Variants of a nanobody against a PqqD family peptide chaperone

The starting design was a 126-residue nanobody (VHH) modelled against the HPr-rel-A system PqqD family peptide chaperone of Methyloversatilis discipulorum. All structures and binding outcomes described here were computed, not measured.

Target sequence: MNRVLWSLVTPEAMSVVNWPDGSVLYNARTTTTTMLTRTAGAIVARLKAGAADTDALAGLWPADDDLPLLELLDALARHGILRAAD

Starting design: EVQLVESGGGLVQPGGSLRLSCAASGRISSFFAMAWYRQAPGKGRELVAGITNGGLIIYADSVKGRFTISRDNAKNTLYLQMNSLRPEDTAVYYCAAVSARNDFGLPVTPESFDYWGQGTLVTVSS

In silico complex, binder last:
């Protein structure tokens, strides 16, 4: 695992509403809505409070070694939701 | 290949109700998400309601409280119950589906949906 620091691209423009089965992300800058999985929603909600490294985000699921967290983070980054900084 | 066929459109007076159906040729439980979009003349397609295979539901603000999206996996059918219809609800309504989400979910834009029906016209007028 690398120690990449993750942050939302535009945290001040992003709103997250949680539901039992997932979350909805609204981005006011791009006027887009995204349906998020429960895991992706938890990541975005955590990053609303500030940047976090990969290990801190993995700590949201301490017993789940099978979670493909880096693939998930990369997909969120490719869609402009979060970004990485070394 | 997936085919989607909408039905249930028609002419209705303001305040009336309609129920739209979208019959799918494959199992709708295999889709990550299905949605209803609508398009008024001269405008782009706008989301009306969406539902994921996990049961997450969203509505456009303009229809919340009046419209209800649902699905019946056994009948491979998506529904839209439209109550308290208004003239501004007049549009062609489209059923849309996507077989898989990406790793984080699904952006709710028309470009995210792979399959589209031909549409059913809803006209709300006196």
């Amino acid at each position: 695992m690398n120690r990449v620091l993750w942050s939302l691209v535009t945290p001040e423009a992003m709103s997250v509403v949680n539901w039992p089965d997932g979350s909805v992300l609204y981005n006011a800058r791009t006027t887009t809505t995204t349906m998020l999985t429960r895991t992706a929603g938890a990541i975005v909600a955590r990053l609303k409070a500030g940047a976090a490294d990969t290990d801190a985000l993995a700590g949201l699921w301490p017993a789940d070694d099978d979670l493909p967290l880096l693939e998930l983070l990369d997909a969120l980054a490719r869609h402009g939701i979060l970004r990485a900084a070394d | 290949e997936v085919q989607l066929v909408e039905s249930g459109g028609g002419l209705v007076q303001p305040g009336g109700s309609l129920r739209l159906s979208c019959a799918a040729s494959g199992r709708i439980s295999s889709f990550f998400a299905m949605a209803w979009y609508r398009q008024a003349p001269g405008k782009g397609r706008e989301l009306v309601a969406g539902i994921t295979n996990g049961g997450l539901i969203i509505y456009a603000d303009s229809v919340k409280g009046r419209f209800t999206i649902s699905r019946d996996n056994a009948k491979n059918t998506l529904y839209l119950q439209m109550n308290s219809l208004r003239p501004e609800d007049t549009a062609v309504y489209y059923c849309a589906a996507v077989s898989a989400r990406n790793d984080f979910g699904l952006p709710v834009t028309p470009e995210s949906f792979d399959y589209w029906g031909q549409g059913t016209l809803v006209t709300v007028s006196s």

Residues are numbered sequentially along each chain, without an antibody numbering scheme. The nanobody's CDR3 lay along a target strand and the loop after it, held by three backbone-to-backbone hydrogen bonds: binder V108 to target T33, binder L106 to target M35, and binder F104 to target T37. V108 also rested against target T33, T34 and M35, while F104 lay among target T34, I81 and the helix residues A75, L76 and H79. Binder R101 leaned on target T37, and binder D103 sat near the like charge of target E71.

From CDR2, binder T52, L56 and I58 converged on target M35. Both L56 and I58 also met target V24, and L56 reached target W19. Each design below was made from the best one so far, called the incumbent, and compared with it.

1. For I51F, the predicted outcome was essentially no change in affinity. Neither the isoleucine nor the larger phenylalanine at this CDR2 position made a lasting contact with the target, so the added aromatic surface apparently had nothing to act on. The starting design remained the incumbent.

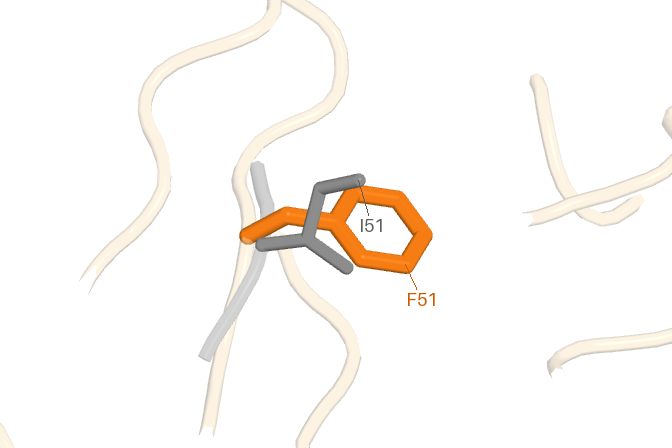
The I51F replacement, with the old side chain in gray and the new one in orange; target residues, blue in these close-ups, are too distant to appear here. These views use one predicted model apiece and draw its polar contacts as dashes; only those that persist from model to model count as bonds in the text.

2. Versus the incumbent, the L106Q variant was predicted to be the weaker binder. The CDR3 leucine had paired its backbone with that of target M35, whereas with glutamine the nanobody could not be placed reliably. Glutamine has the same backbone groups, so its polar side chain was the likely difficulty, perhaps because it is costly to strip of water beside a methionine. Leucine was retained.

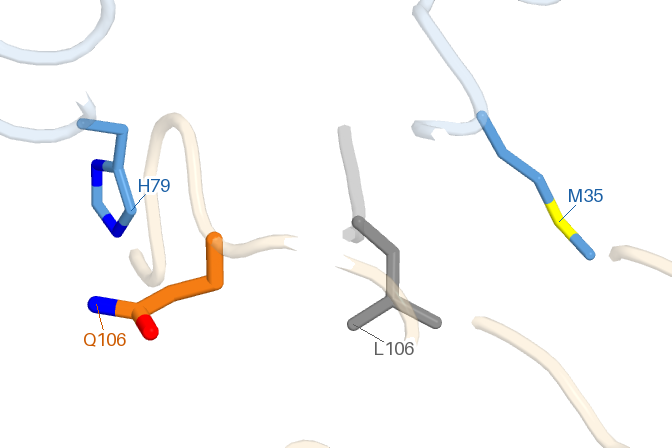
The L106Q variant laid onto the earlier design's pose, with target M35 and H79.

3. All told, the N102R variant was expected to bind the target more weakly. The asparagine, in CDR3, had only grazed target H79, and the arginine variant gave no dependable binding arrangement. So faint a contact does not explain the loss, although a longer, charged side chain may have disturbed the loop. The replacement was dropped.

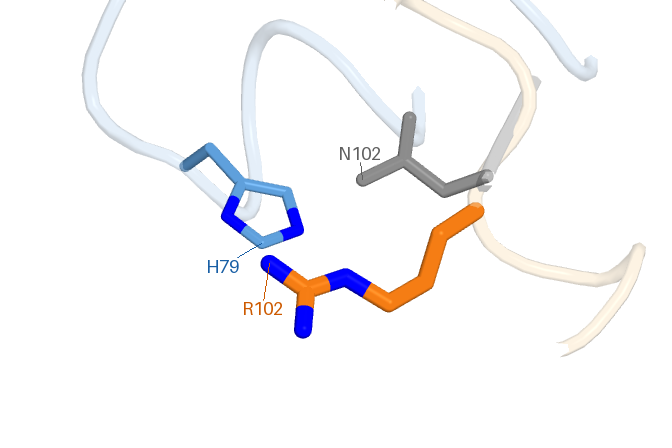
The N102R replacement beside target H79.

4. Relative to the incumbent, L106V strengthened the modelled association. Valine kept the backbone hydrogen bond to target M35 and also packed against that residue. Its branching at the beta carbon favors an extended backbone, which plausibly suited a segment paired with a strand. Elsewhere, target T37 gained packing from binder F32 in CDR1 and a hydrogen bond from the backbone of binder D103, but lost its contact with binder R101. Binder V108 also came away from target T34. This design became the incumbent.

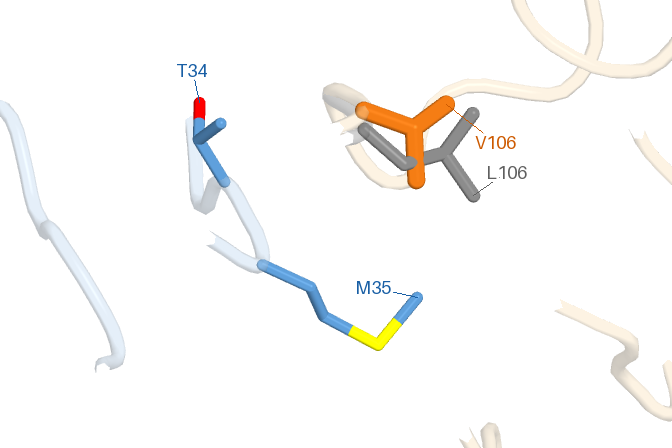
The L106V replacement with target T34 and M35.

5. The I51L/G54E variant was predicted to bind more tightly than the incumbent. Both positions lie in CDR2. Leucine at 51 only brushed target M35, as isoleucine had in the incumbent. At 54, glycine had scarcely reached target D21, but glutamate lay against target T37 and R38, hydrogen-bonded to the R38 backbone and formed a salt bridge with its side chain. Those contacts make glutamate the likelier contributor, though this design did not separate the two replacements. Both were carried forward.

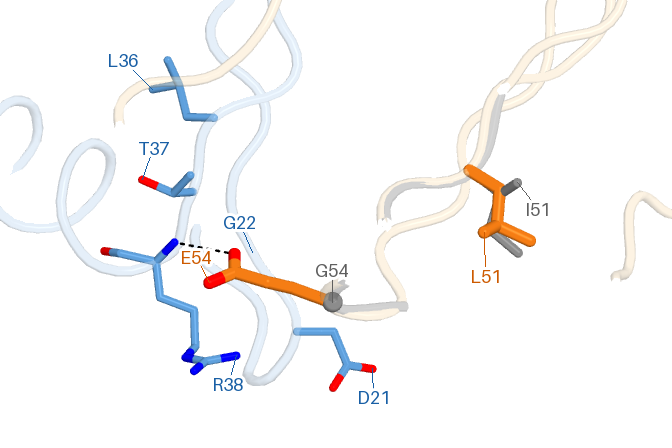
The I51L/G54E replacements with target D21, G22, L36, T37 and R38.

6. Following G55R, the complex was computed to be less stable. The CDR2 glycine had been in marginal contact with target D21. Arginine packed against that aspartate without forming a salt bridge, and binder L56 gained a contact with target S23. The added contacts do not account for the decline. One possibility is that the loop needed a backbone shape that glycine adopts more easily than other residues. Glycine stayed.

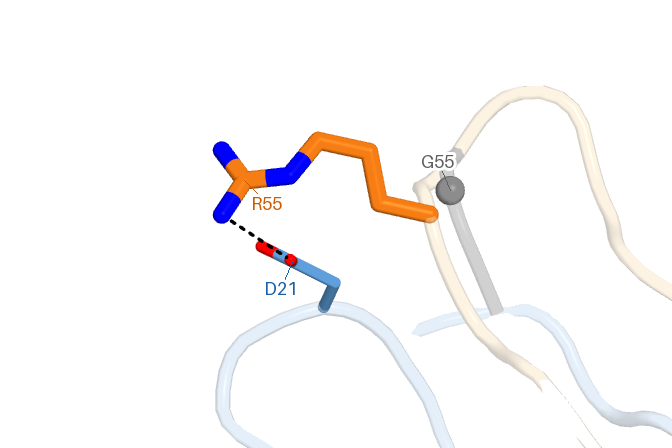
The G55R replacement next to target D21.

7. For T52N, the prediction was a loss of affinity. Threonine had been one of the CDR2 residues pressed against target M35, while asparagine only skimmed target M35 and L36. The two side chains are similar in size, but asparagine lacks threonine's methyl group and probably offered the methionine a poorer nonpolar surface. The incumbent was unchanged.

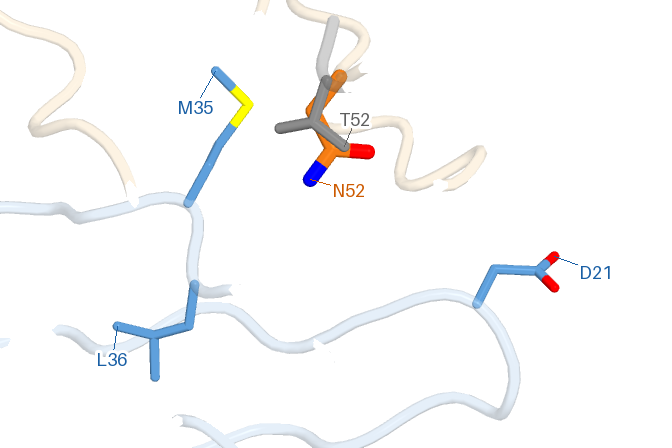
The T52N replacement with target D21, M35 and L36.

8. Against the incumbent, the A33M variant was predicted to be by far the weaker binder. Binder A33, in CDR1, had lain just within reach of target M35, and with methionine there no convincing placement of the nanobody emerged. A light contact need not mean spare room: the longer side chain may have crowded target M35 or the binder's own loops around it. Alanine was kept.

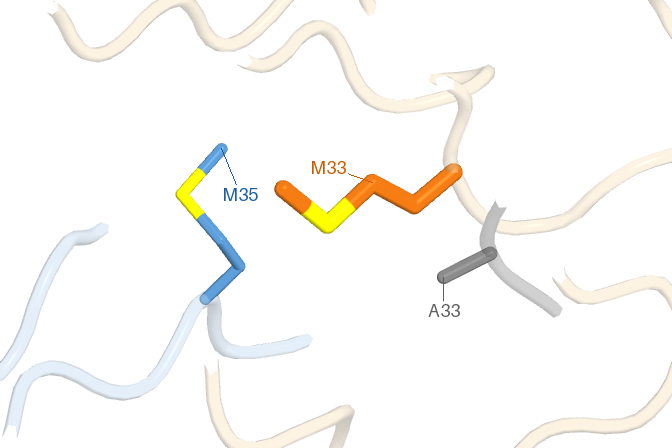
The binder's A33M replacement near target M35.

9. Overall, the E54D variant was computed to bind more weakly. Aspartate preserved the salt bridge and packing with target R38, but lost glutamate's hydrogen bond to the R38 backbone and its contact with target T37. Since aspartate carries the same charge on a chain one methylene shorter, the comparison suggests that reach mattered and a salt bridge alone was not enough. Glutamate remained.

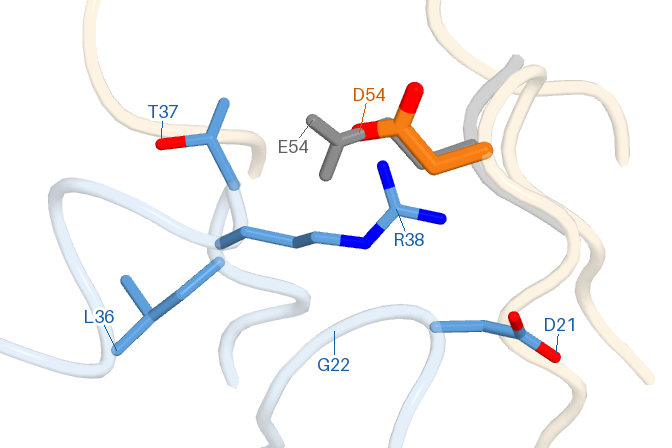
The E54D replacement among target D21, G22, L36, T37 and R38.

10. Compared with the incumbent, E54K weakened the predicted association. Lysine made none of glutamate's contacts with target T37 and R38, and only glanced off target D21. It has ample length, but its positive tip cannot accept a hydrogen bond and would be expected to avoid an arginine. New packing of binder L56 on target D21 and binder I58 on target V24 evidently did not compensate, and the design was set aside.

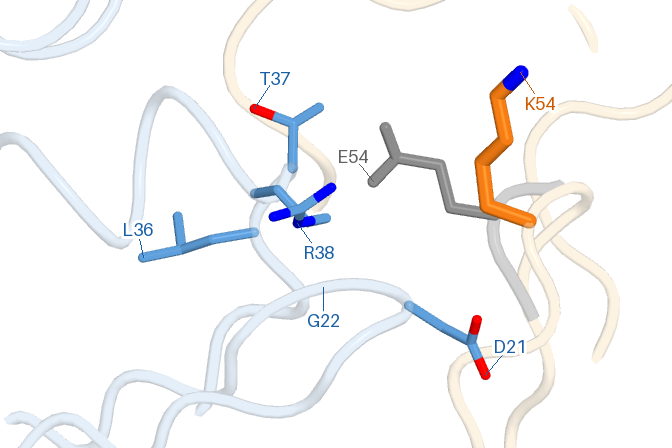
The E54K replacement with target D21, G22, L36, T37 and R38.

11. The G105L variant was expected to hold the target more tightly than the incumbent did. Glycine at this CDR3 position had made only slight contact with target M35, L36 and T37. Leucine settled against target T34, A75 and H79, part of the surface that binder F104 had covered in the starting design, and F104 gained contacts with target P68, E71 and L72. In exchange, binder E54 lost its salt bridge and packing with target R38, and binder D103 lost its hydrogen bond to target T37. Covering more of the helix with two hydrophobic side chains apparently outweighed those losses. This design became the incumbent.

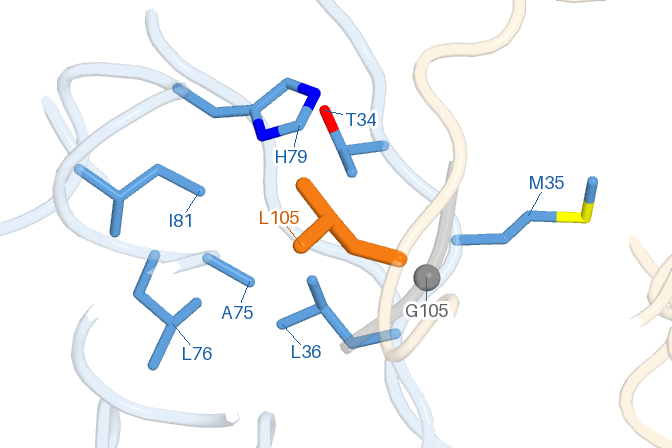
The G105L replacement with target T34, M35, L36, A75, L76, H79 and I81.

12. After I58L, the modelled complex was about equally stable. Isoleucine and leucine both rested on target M35 from this CDR2 position. They are hydrophobic isomers, so the contact seemed indifferent to where the side chain branched. The incumbent kept its isoleucine.

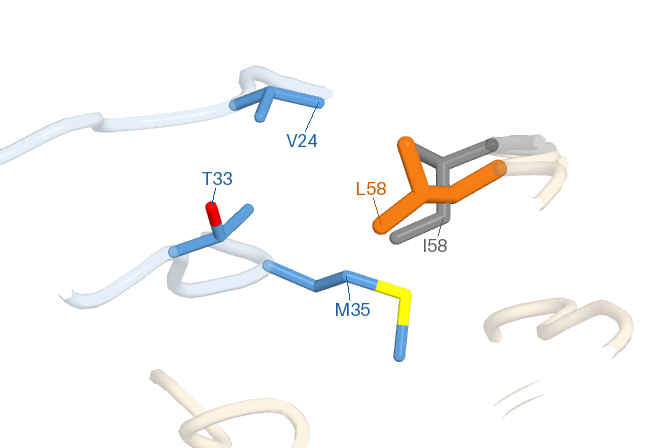
The I58L replacement with target V24, T33 and M35.

13. For V106W, the predicted outcome was a large loss of affinity. Valine had supplied both a backbone hydrogen bond and packing at target M35, and the tryptophan variant had no trustworthy position on the target. Paired backbones must lie close together, and the bulky indole ring probably could not be accommodated at that distance. Valine was retained.

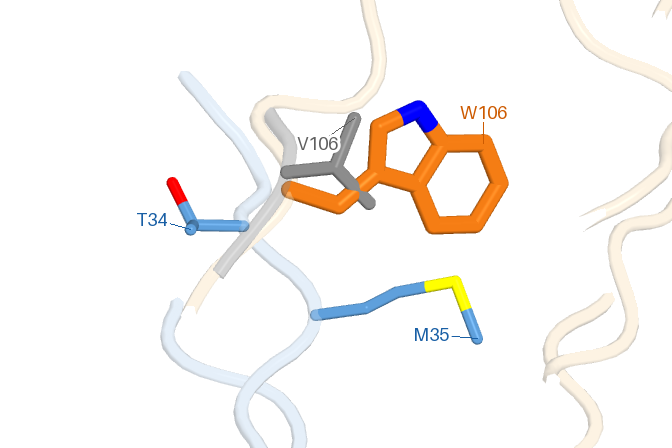
The V106W replacement beside target T34 and M35.

14. Versus the incumbent, the G55V/V106T variant was computed to be a much weaker binder. Binder G55 had lightly touched target D21 and binder V106 had paired with target M35, but the variant's placement was too uncertain to assign contacts. Threonine has nearly valine's shape with a hydroxyl in place of a methyl, so it may have shared glutamine's drawback of polarity at 106. Valine at 55 removed the same glycine as G55R had. Either replacement or both could have been responsible, and neither was kept.

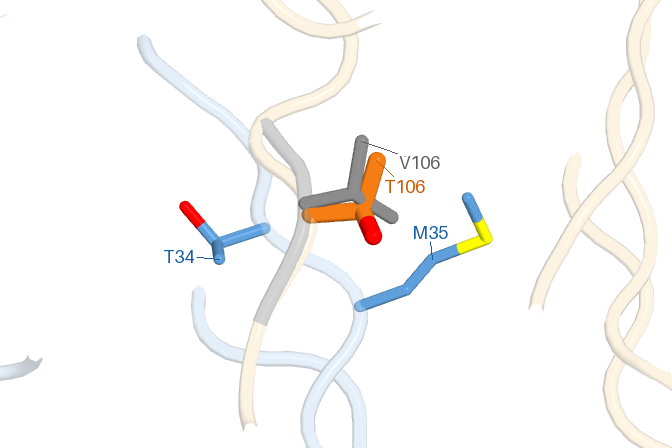
The V106T replacement with target T34 and M35.

15. All told, the E54N variant was predicted to bind far more weakly. In the incumbent, glutamate no longer formed its salt bridge, yet it still lay on target T37 and hydrogen-bonded to the backbone of target R38. Asparagine yielded no well-defined complex. Being shorter and uncharged, it may have been unable to hold that backbone bond, a reading consistent with the aspartate and lysine designs. Glutamate stayed.

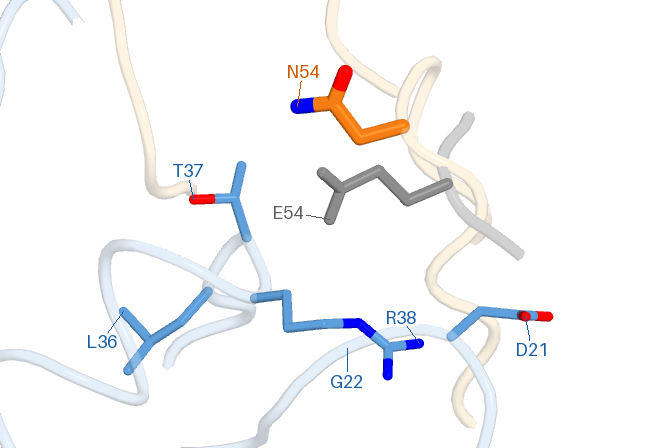
The E54N replacement among target D21, G22, L36, T37 and R38.

16. Relative to the incumbent, D103R strengthened the computed association. Both residues at this CDR3 position made only fleeting contact with target T37, so direct contacts do not explain the gain. The aspartate had been near target E71 in the starting design, and reversing its charge may have improved longer-range electrostatics, although no salt bridge appeared. The replacement was carried forward.

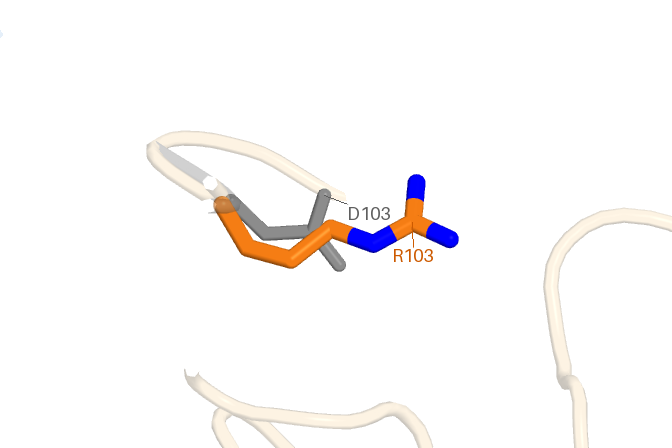
The D103R replacement, with no target residue near enough to be drawn.

The best design overall was that of paragraph 16, which carried I51L/G54E/D103R/G105L/L106V. It was predicted to bind far better than the starting design, and its interface was modelled with moderate confidence.

Final design: EVQLVESGGGLVQPGGSLRLSCAASGRISSFFAMAWYRQAPGKGRELVAGLTNEGLIIYADSVKGRFTISRDNAKNTLYLQMNSLRPEDTAVYYCAAVSARNRFLVPVTPESFDYWGQGTLVTVSS

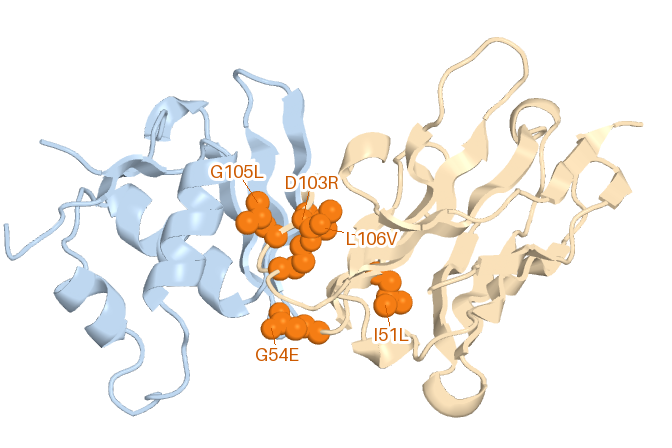
The whole final complex, with the target in pale blue, the binder in pale orange and the side chains that differ from the start as orange spheres.

Taken together, the predictions favored a CDR3 whose backbone paired with target T33, M35 and T37 through binder positions 108, 106 and 104. Position 106 did best with compact, nonpolar valine. Large hydrophobic side chains suited the neighboring helix: in the final design, binder F104 covered target P68, E71 and L72, binder L105 lay among target T34, L36, A75 and H79, and binder P107 also met H79.

Target M35 was the other center of the interface, surrounded by binder T52, L56, I58, V106 and V108. The predictions favored modest nonpolar surfaces there, with threonine ahead of asparagine at 52 and either isoleucine or leucine at 58. At binder position 54 they favored glutamate, apparently for an acidic group long enough to reach the backbone of target R38. At 103 they preferred arginine to aspartate, while 51 tolerated a larger hydrophobic residue.

On the same predictions, the binder changes to avoid were a polar or very bulky side chain at 106, a shorter or positive one in place of E54, added bulk at A33, and probably any loss of G55. Positive charge was no general remedy, since arginine improved predicted binding at 103 but weakened it at 55 and 102.